# Fitting a nanobody to an acidic helical surface

Glutamate and aspartate are comfortable in water, and a binder that covers them has to make up for the water it displaces. Hydrocarbon side chains have the opposite preference and gain from being covered. The site considered here, on a UspA-like universal stress protein from Halovivax, mixes both kinds across two helices and a loop.

The binder is a nanobody. All structures and binding outcomes come from a structure prediction model's assessment of each variant, and none is measured.

Target sequence: MYDAILAATDGSDGAAAALEHAIALGETTGATVHVVTVVESTDNPMKFGTAEVDELNRAAEEIVDEIVDAYDGEGVDITGDVRRGRPSEALRAYAEEADVDLIVVGERGAGGVAGALLGSTADRLSRTATVPVTVVPVEAE

Starting nanobody: EVQLVESGGGLVQAGESLRLSCAASGSTDNINRMGWYRQPPGKQREGVAAINSGGRLRYAESVKGRFAISKANAKNTVYLQMNSLRPEDTAVYYCKVIEGFRPYWGQGTQVTVSS

Computed backbone of the complex, before any changes:
């Protein structure tokens, strides 16, 4: 059914739920789960020095590494990567490069707008992706 | 954040059974996965069984048909029923819980199976 699943994450509770869904699918299908986070670019690159960008990359790498380590040995092939740019564009590009069959994202990200049905990344991916996109809700328990 | 209390290990004869339990407390709102790992003497830690929030089960091939994982959601407790134990099941058994993105590990409980 699936050979490669992209799980997008920004460290939020919504992203954690999306990841667990992607892991469950990977276990069932034998697919590799790719955990990808995107360090967002600013519209004004002259505002940021390389030190600030390096710090953001390092923090993102730590998040991805922790996630991969948390799911190591859970019976699924899991890998992690950090990309730069606009989240929806970077995730779409990753999906093409890695021959991803399914993109899994959370309903809301860490910076989601209160009251919005979908986060901006999920909305843009659903409009532009060339593979299925699953949007995982965050539910109260 | 999450505290794990393991119990149920011990020394048994081959063919006998043990039941391990692991109770999670603290920040338990987003438990996505609970499970068991083991570290045999002189070997790397390996996965044994897991259960996720939706009830999906996973077992290592070496324990299928002999071990059963289950959970009591109201108690945030996971169990491992180990039947038909063999000397090669001898290991320190660790509870693992994934809450949000974060793994939490118990301190381990020794299981020794003599022939």
């Amino acid at each position: 059914m699936y050979d490669a699943i992209l799980a997008a994450t920004d460290g939020s509770d919504g992203a954690a739920a999306a990841l667990e869904h992607a892991i469950a699918l990977g276990e069932t299908t034998g697919a590799t789960v790719h955990v990808v986070t995107v360090v967002e670019s600013t519209d004004n690159p002259m505002k940021f020095g390389t030190a600030e960008v390096d710090e953001l990359n390092r923090a993102a790498e730590e998040i991805v590494d922790e996630i991969v380590d948390a799911y190591d040995g859970e019976g699924v092939d899991i890998t992690g990567d950090v990309r730069r740019g606009r989240p929806s564009e970077a995730l779409r590009a990753y999906a093409e490069e890695a021959d991803v069959d399914l993109i899994v994202v959370g309903e809301r990200g860490a910076g989601g707008v209160a009251g919005a049905l979908l986060g901006s990344t999920a909305d843009r991916l659903s409009r532009t992706a060339t593979v299925p996109v699953t949007v995982v809700p965050v539910e109260a328990e | 954040e999450v505290q794990l209390v393991e119990s149920g290990g011990g020394l048994v004869q081959a063919g006998e059974s043990l039941r391990l339990s692991c109770a999670a407390s603290g920040s338990t709102d987003n438990i996505n996965r609970m499970g068991w790992y083991r570290q045999p003497p002189g070997k790397q830690r390996e996965g044994v069984a897991a259960i996720n929030s939706g009830g999906r089960l996973r077992y290592a091939e070496s324990v299928k048909g002999r071990f059963a994982i289950s959970k009591a959601n109201a108690k945030n407790t996971v169990y491992l029923q180990m039947n038909s134990l063999r000397p090669e099941d001898t290991a320190v058994y660790y509870c693992k819980v994934i809450e949000g993105f974060r793994p939490y590990w118990g301190q381990g409980t020794q299981v020794t199976v003599s022939s």

Residues are numbered sequentially along each chain, without an antibody numbering scheme. Each candidate adds mutations to the current lead, the best nanobody so far, and is compared with it.

## The CDR loops against the helices

The first candidate combines N30D and R33A, both in CDR1, and computed binding goes down sharply. In the lead, N30 only grazes the target's D13, while R33 forms salt bridges with the target's E20, E27 and E74. The model cannot place the variant reliably, but removing a positive charge and adding a negative one plausibly suits this acidic surface poorly.

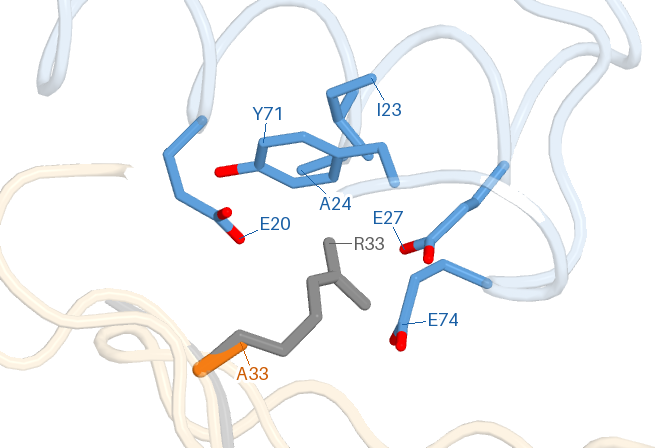
R33A laid onto the lead's pose near target E20, E27 and E74, with the old side chain gray, the new one orange and target residues blue. Here and below, any dashes link polar atoms that lie close in one sampled model; only those that persist from model to model count as bonds in the text.

N30G with F101K comes out far behind in the prediction. F101, in CDR3, rests on a nonpolar patch made of the target's G11, A15, A16, L19 and I67. No dependable pose emerges, though lysine would bring a charge to a surface with little to compensate it. Glycine may also loosen CDR1.

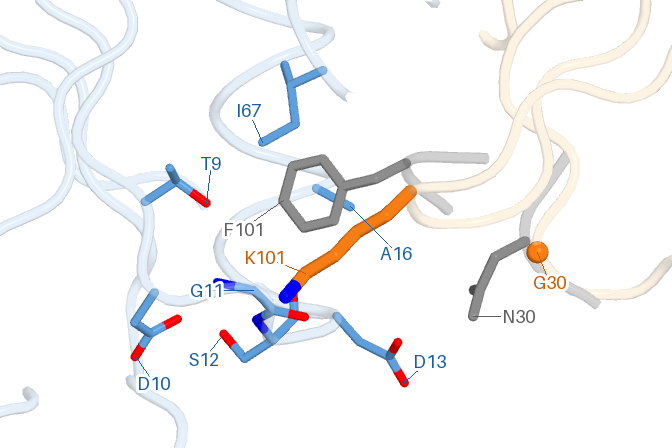
F101K and N30G laid onto the lead's pose, with target G11, D13, A16 and I67.

The pair N32D and R33I is predicted to be harmful. The binder's N32 lies against the target's E20, so aspartate would put like charges together, and isoleucine cannot replace the arginine's salt bridges. Both explanations are inferences, since the variant's placement is uncertain.

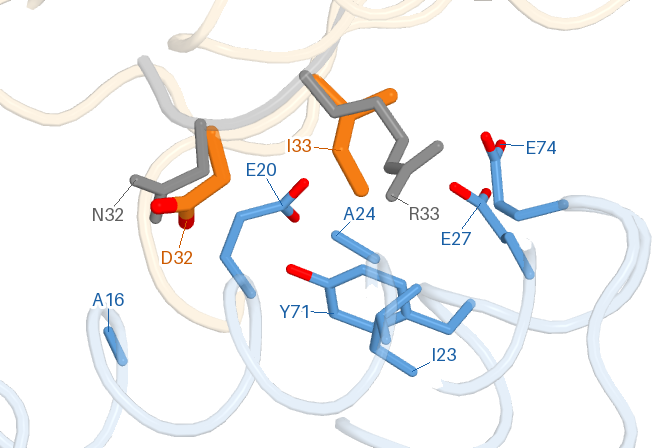
R33I and N32D laid onto the lead's pose, with target A16, E20, E27 and E74.

With R33V and A50G, the nanobody is less likely to bind, by the model, and again has no trustworthy pose. A50, in CDR2, only brushes the target's E74. The larger chemical change is the valine, which is short and uncharged where arginine reaches the glutamates.

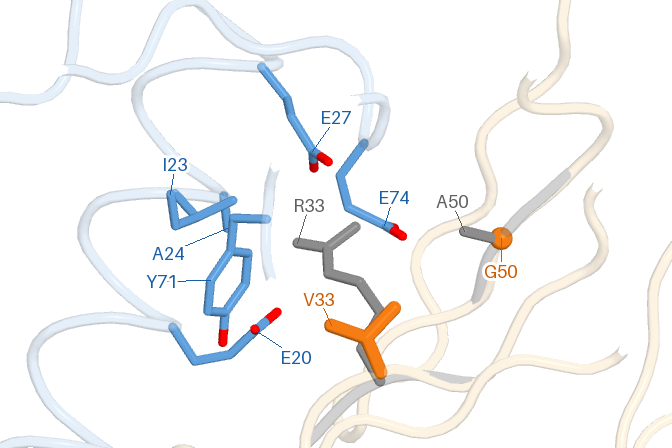
R33V and A50G laid onto the lead's pose, with target E20, E27 and E74.

Next come I98M and F101L in CDR3, and computed binding goes down. In the lead, I98 leans on the target's Y71 while F101 covers the nonpolar patch. Both replacements are hydrophobic, so shape may matter as well as greasiness, although the pose is too uncertain to show how.

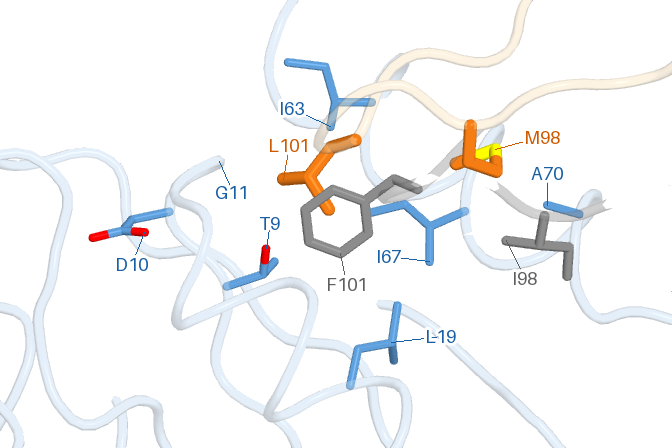
F101L and I98M, with target G11, L19, I67 and A70.

N30R with R33F comes out behind in the prediction, with no reliable placement. The pair preserves the charge of CDR1 but moves it toward the target's D13, leaving a neutral ring facing the glutamates. This suggests that the location of the charge matters.

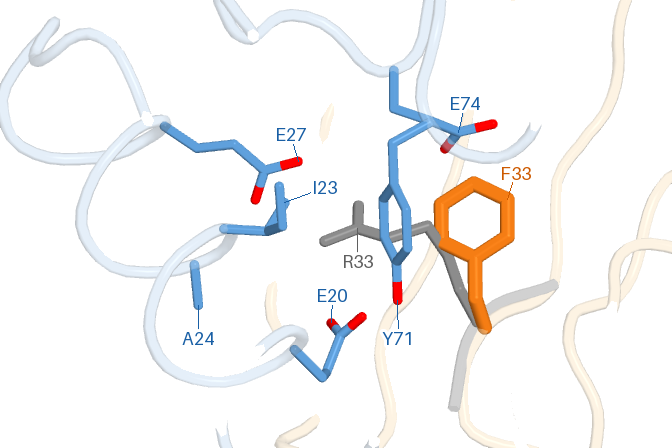
R33F laid onto the lead's pose, with target E20, I23, E27 and E74.

R56S together with F101K is predicted to hurt binding. R56, in CDR2, makes a salt bridge to the target's E27 and a hydrogen bond to its T28, which serine would struggle to reach. The nonpolar patch also loses its aromatic partner. The model settles on no pose, and the two effects cannot be separated. The starting nanobody remains the lead.

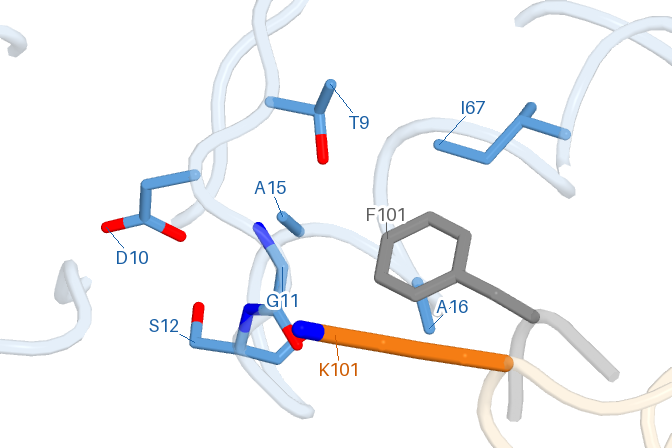
F101K laid onto the lead's pose, with target G11, A15, A16 and I67.

## The stretch from E66 to G75

Mutations R58N and P103A raise computed binding, and this candidate becomes the current lead. R58, in CDR2, rests against the target's G75, whereas the shorter asparagine just skims its E27 and E74. In CDR3, alanine keeps the proline's contact with target A70, and the neighboring R102 now lies against target E66. Removing proline may let the loop settle differently, but neither mutation is tested alone.

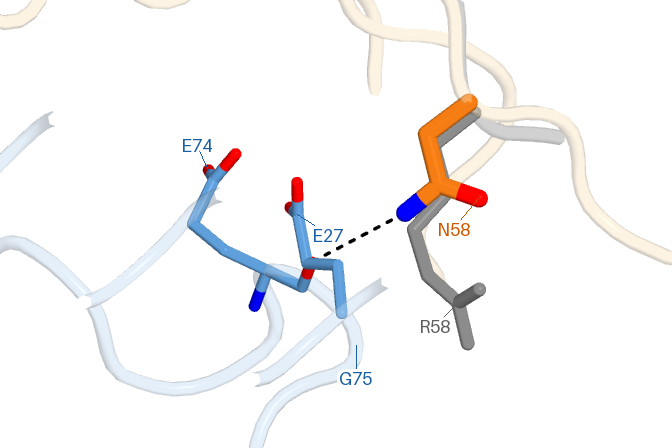
R58N, with target E27, E74 and G75.

On this lead, N30D and R33Y send computed binding steeply down, and the model finds no convincing pose. Tyrosine can donate a hydrogen bond, but it cannot balance the charge of the target's glutamates as R33 does. Aspartate near the target's D13 may add repulsion.

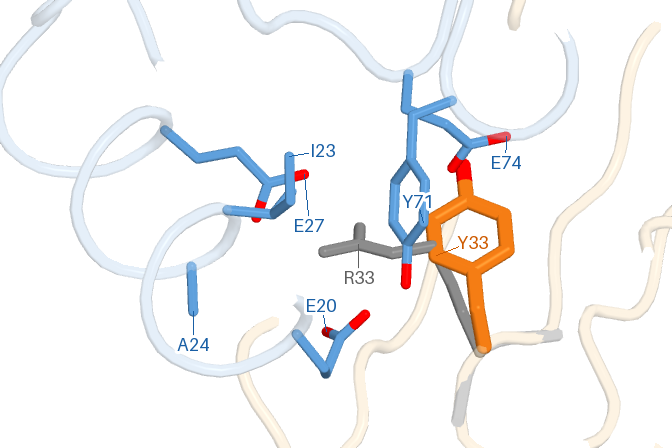
R33Y laid onto the lead's pose, with target E20, E27, Y71 and E74.

I98V with R102K is predicted to be very harmful. The binder's I98 touches the target's Y71 and E74, while valine touches A70 and Y71. R102 has a salt bridge to target E66, which lysine hardly reaches despite carrying the same charge. The framework residue Y37 also loses its hold on target G73, including a backbone hydrogen bond. Conservative mutations can apparently disturb a fit that depends on reach.

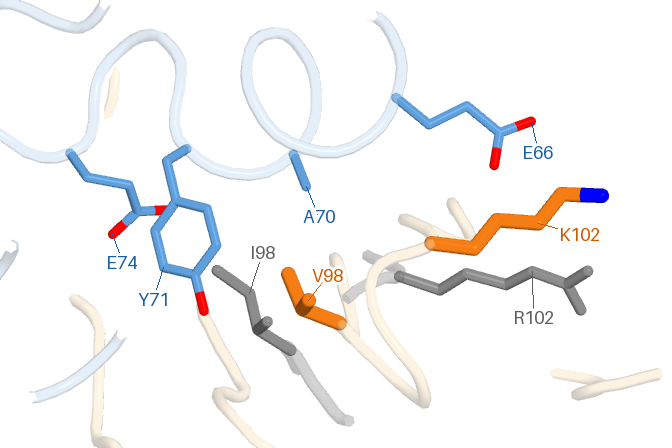
I98V and R102K, with target E66, A70, Y71 and E74.

## Around D13 and A16

A candidate carrying S53G in CDR2 and G100Y in CDR3 is much less likely to bind, by the model. The binder's S53 gives up a faint contact with target E20. Where G100 only skims target A16, tyrosine sits against both A16 and D13 and hydrogen bonds to D13. I98 gains contact with target A70, but Y37 lets go of target G73, so the bulky ring may be shifting the nanobody.

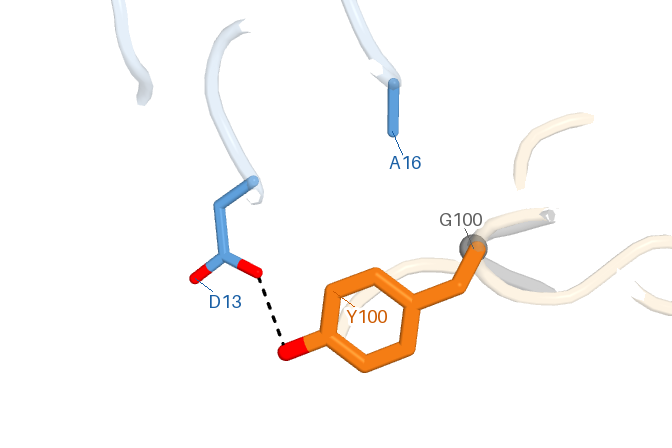
G100Y, with target D13 and A16.

Pairing G100Y with N30S also lowers computed binding, though less steeply. Tyrosine again meets and hydrogen bonds to the target's D13, while serine loses the asparagine's light touch there. This time the binder's Y37 stops resting against target E74. In both candidates, new contacts at one edge accompany losses at the target's loop.

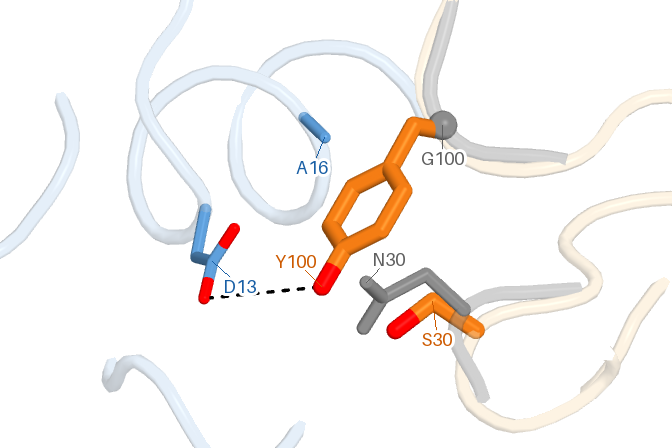
G100Y and N30S, with target D13 and A16.

## The helix bearing E20 and E27

R56N and G100N come out ahead in the prediction and are carried into a new lead. In the outgoing lead, R56 lies against target A24 and hydrogen bonds to T28. N56 merely brushes target E27, and N100 has no consistent partner.

Elsewhere, the binder's N52 gains a hydrogen bond to target E27, K96 settles against target E74, and I98 meets target A70. Meanwhile N32 loses its packing against target E20, R33 its salt bridge to E20, and Y37 its packing against target G73. A general reseating may account for the gain, since the mutated residues' own contacts do not.

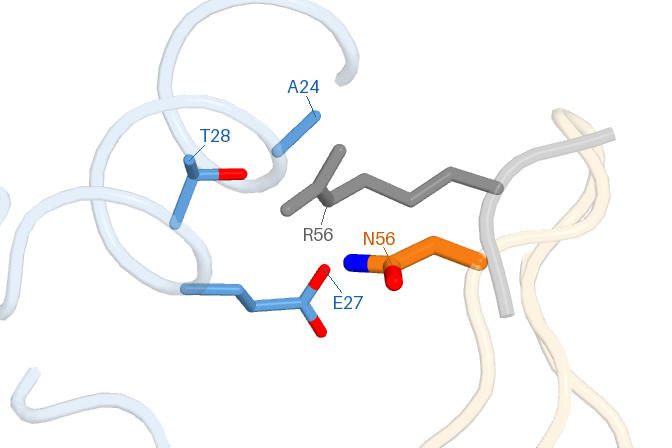
R56N, with target A24, E27 and T28.

With N32E and F101E, computed binding falls a long way. The binder's N32 hydrogen bonds to target E20, whereas glutamate lies against A16 and E20 without that bond. F101 covers the target's A16, L19, E20, I23 and Y71. Its replacement hydrogen bonds to target T9 but sits against nonpolar A16, L19 and I67. R33 and N52 pick up contacts with E20, while the previous gains at N52, K96 and I98 disappear. Burying one carboxylate and putting another beside E20 is probably costly.

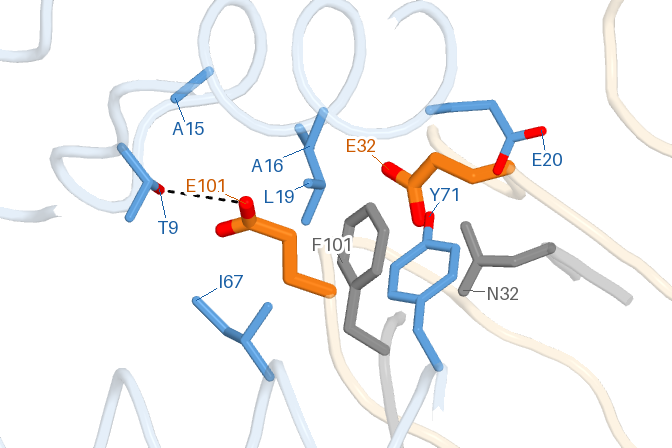
F101E and N32E, with target T9, A16, L19, E20 and I67.

N52D and L57I, both in CDR2, are predicted to be helpful, and the candidate takes the lead. N52's hydrogen bond to target E27 gives way to an aspartate close to that same negative charge, normally an unfavorable arrangement. Position 57 has no lasting target contact before or after. F101 gains contact with target I67, but the contacts do not really explain the improvement.

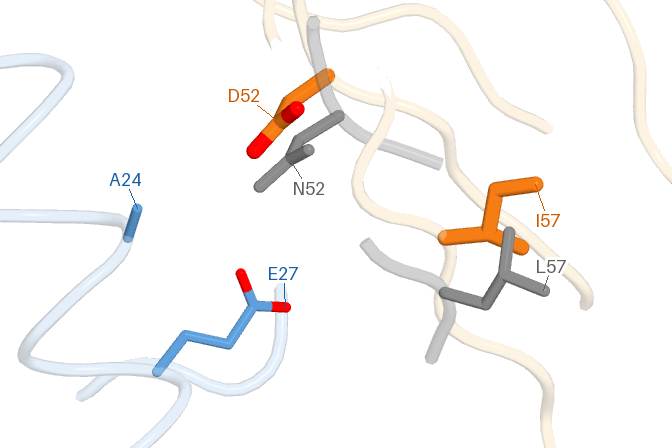
N52D and L57I, with target A24 and E27.

## The interface as a whole

This candidate is the best overall, carrying N52D, R56N, L57I, R58N, G100N and P103A. It comes out far ahead of the start in the prediction, and the model is moderately confident of its interface.

Final nanobody: EVQLVESGGGLVQAGESLRLSCAASGSTDNINRMGWYRQPPGKQREGVAAIDSGGNINYAESVKGRFAISKANAKNTVYLQMNSLRPEDTAVYYCKVIENFRAYWGQGTQVTVSS

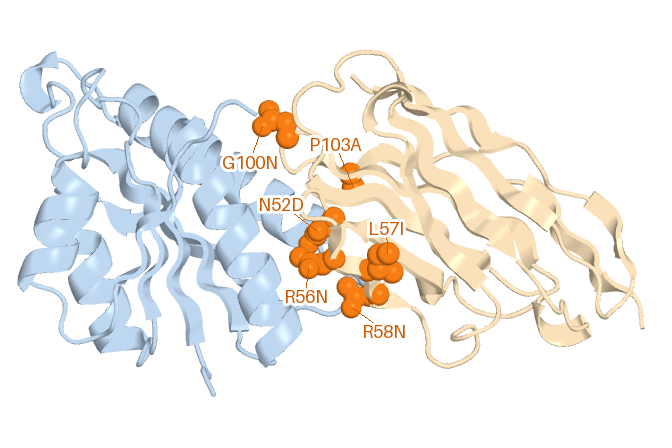
The final complex, with the target pale blue, the binder pale orange and side chains that differ from the start as orange spheres.

The predictions favor a positive center facing the target's acids: binder R33 for E27 and E74, K96 for E74, and R102 for E66. The binder's Y37 and K96 add hydrogen bonds to the target backbone from A70 to G73, while neutral N32 and S53 hydrogen bond to target E20. On the nonpolar side, the model favors aromatic F101 over the target's A16, L19, I67 and Y71, with I98 against A70 and Y71 and a small A103 against A70.

More positive charge is not always favored: the best design has asparagine at binder positions 56 and 58, and even tolerates aspartate at 52. Because every mutation comes with a partner, advice on single positions is provisional. The predictions argue against replacing R33 or F101, introducing an acid at 32, putting tyrosine at 100, or shortening I98 and R102 together.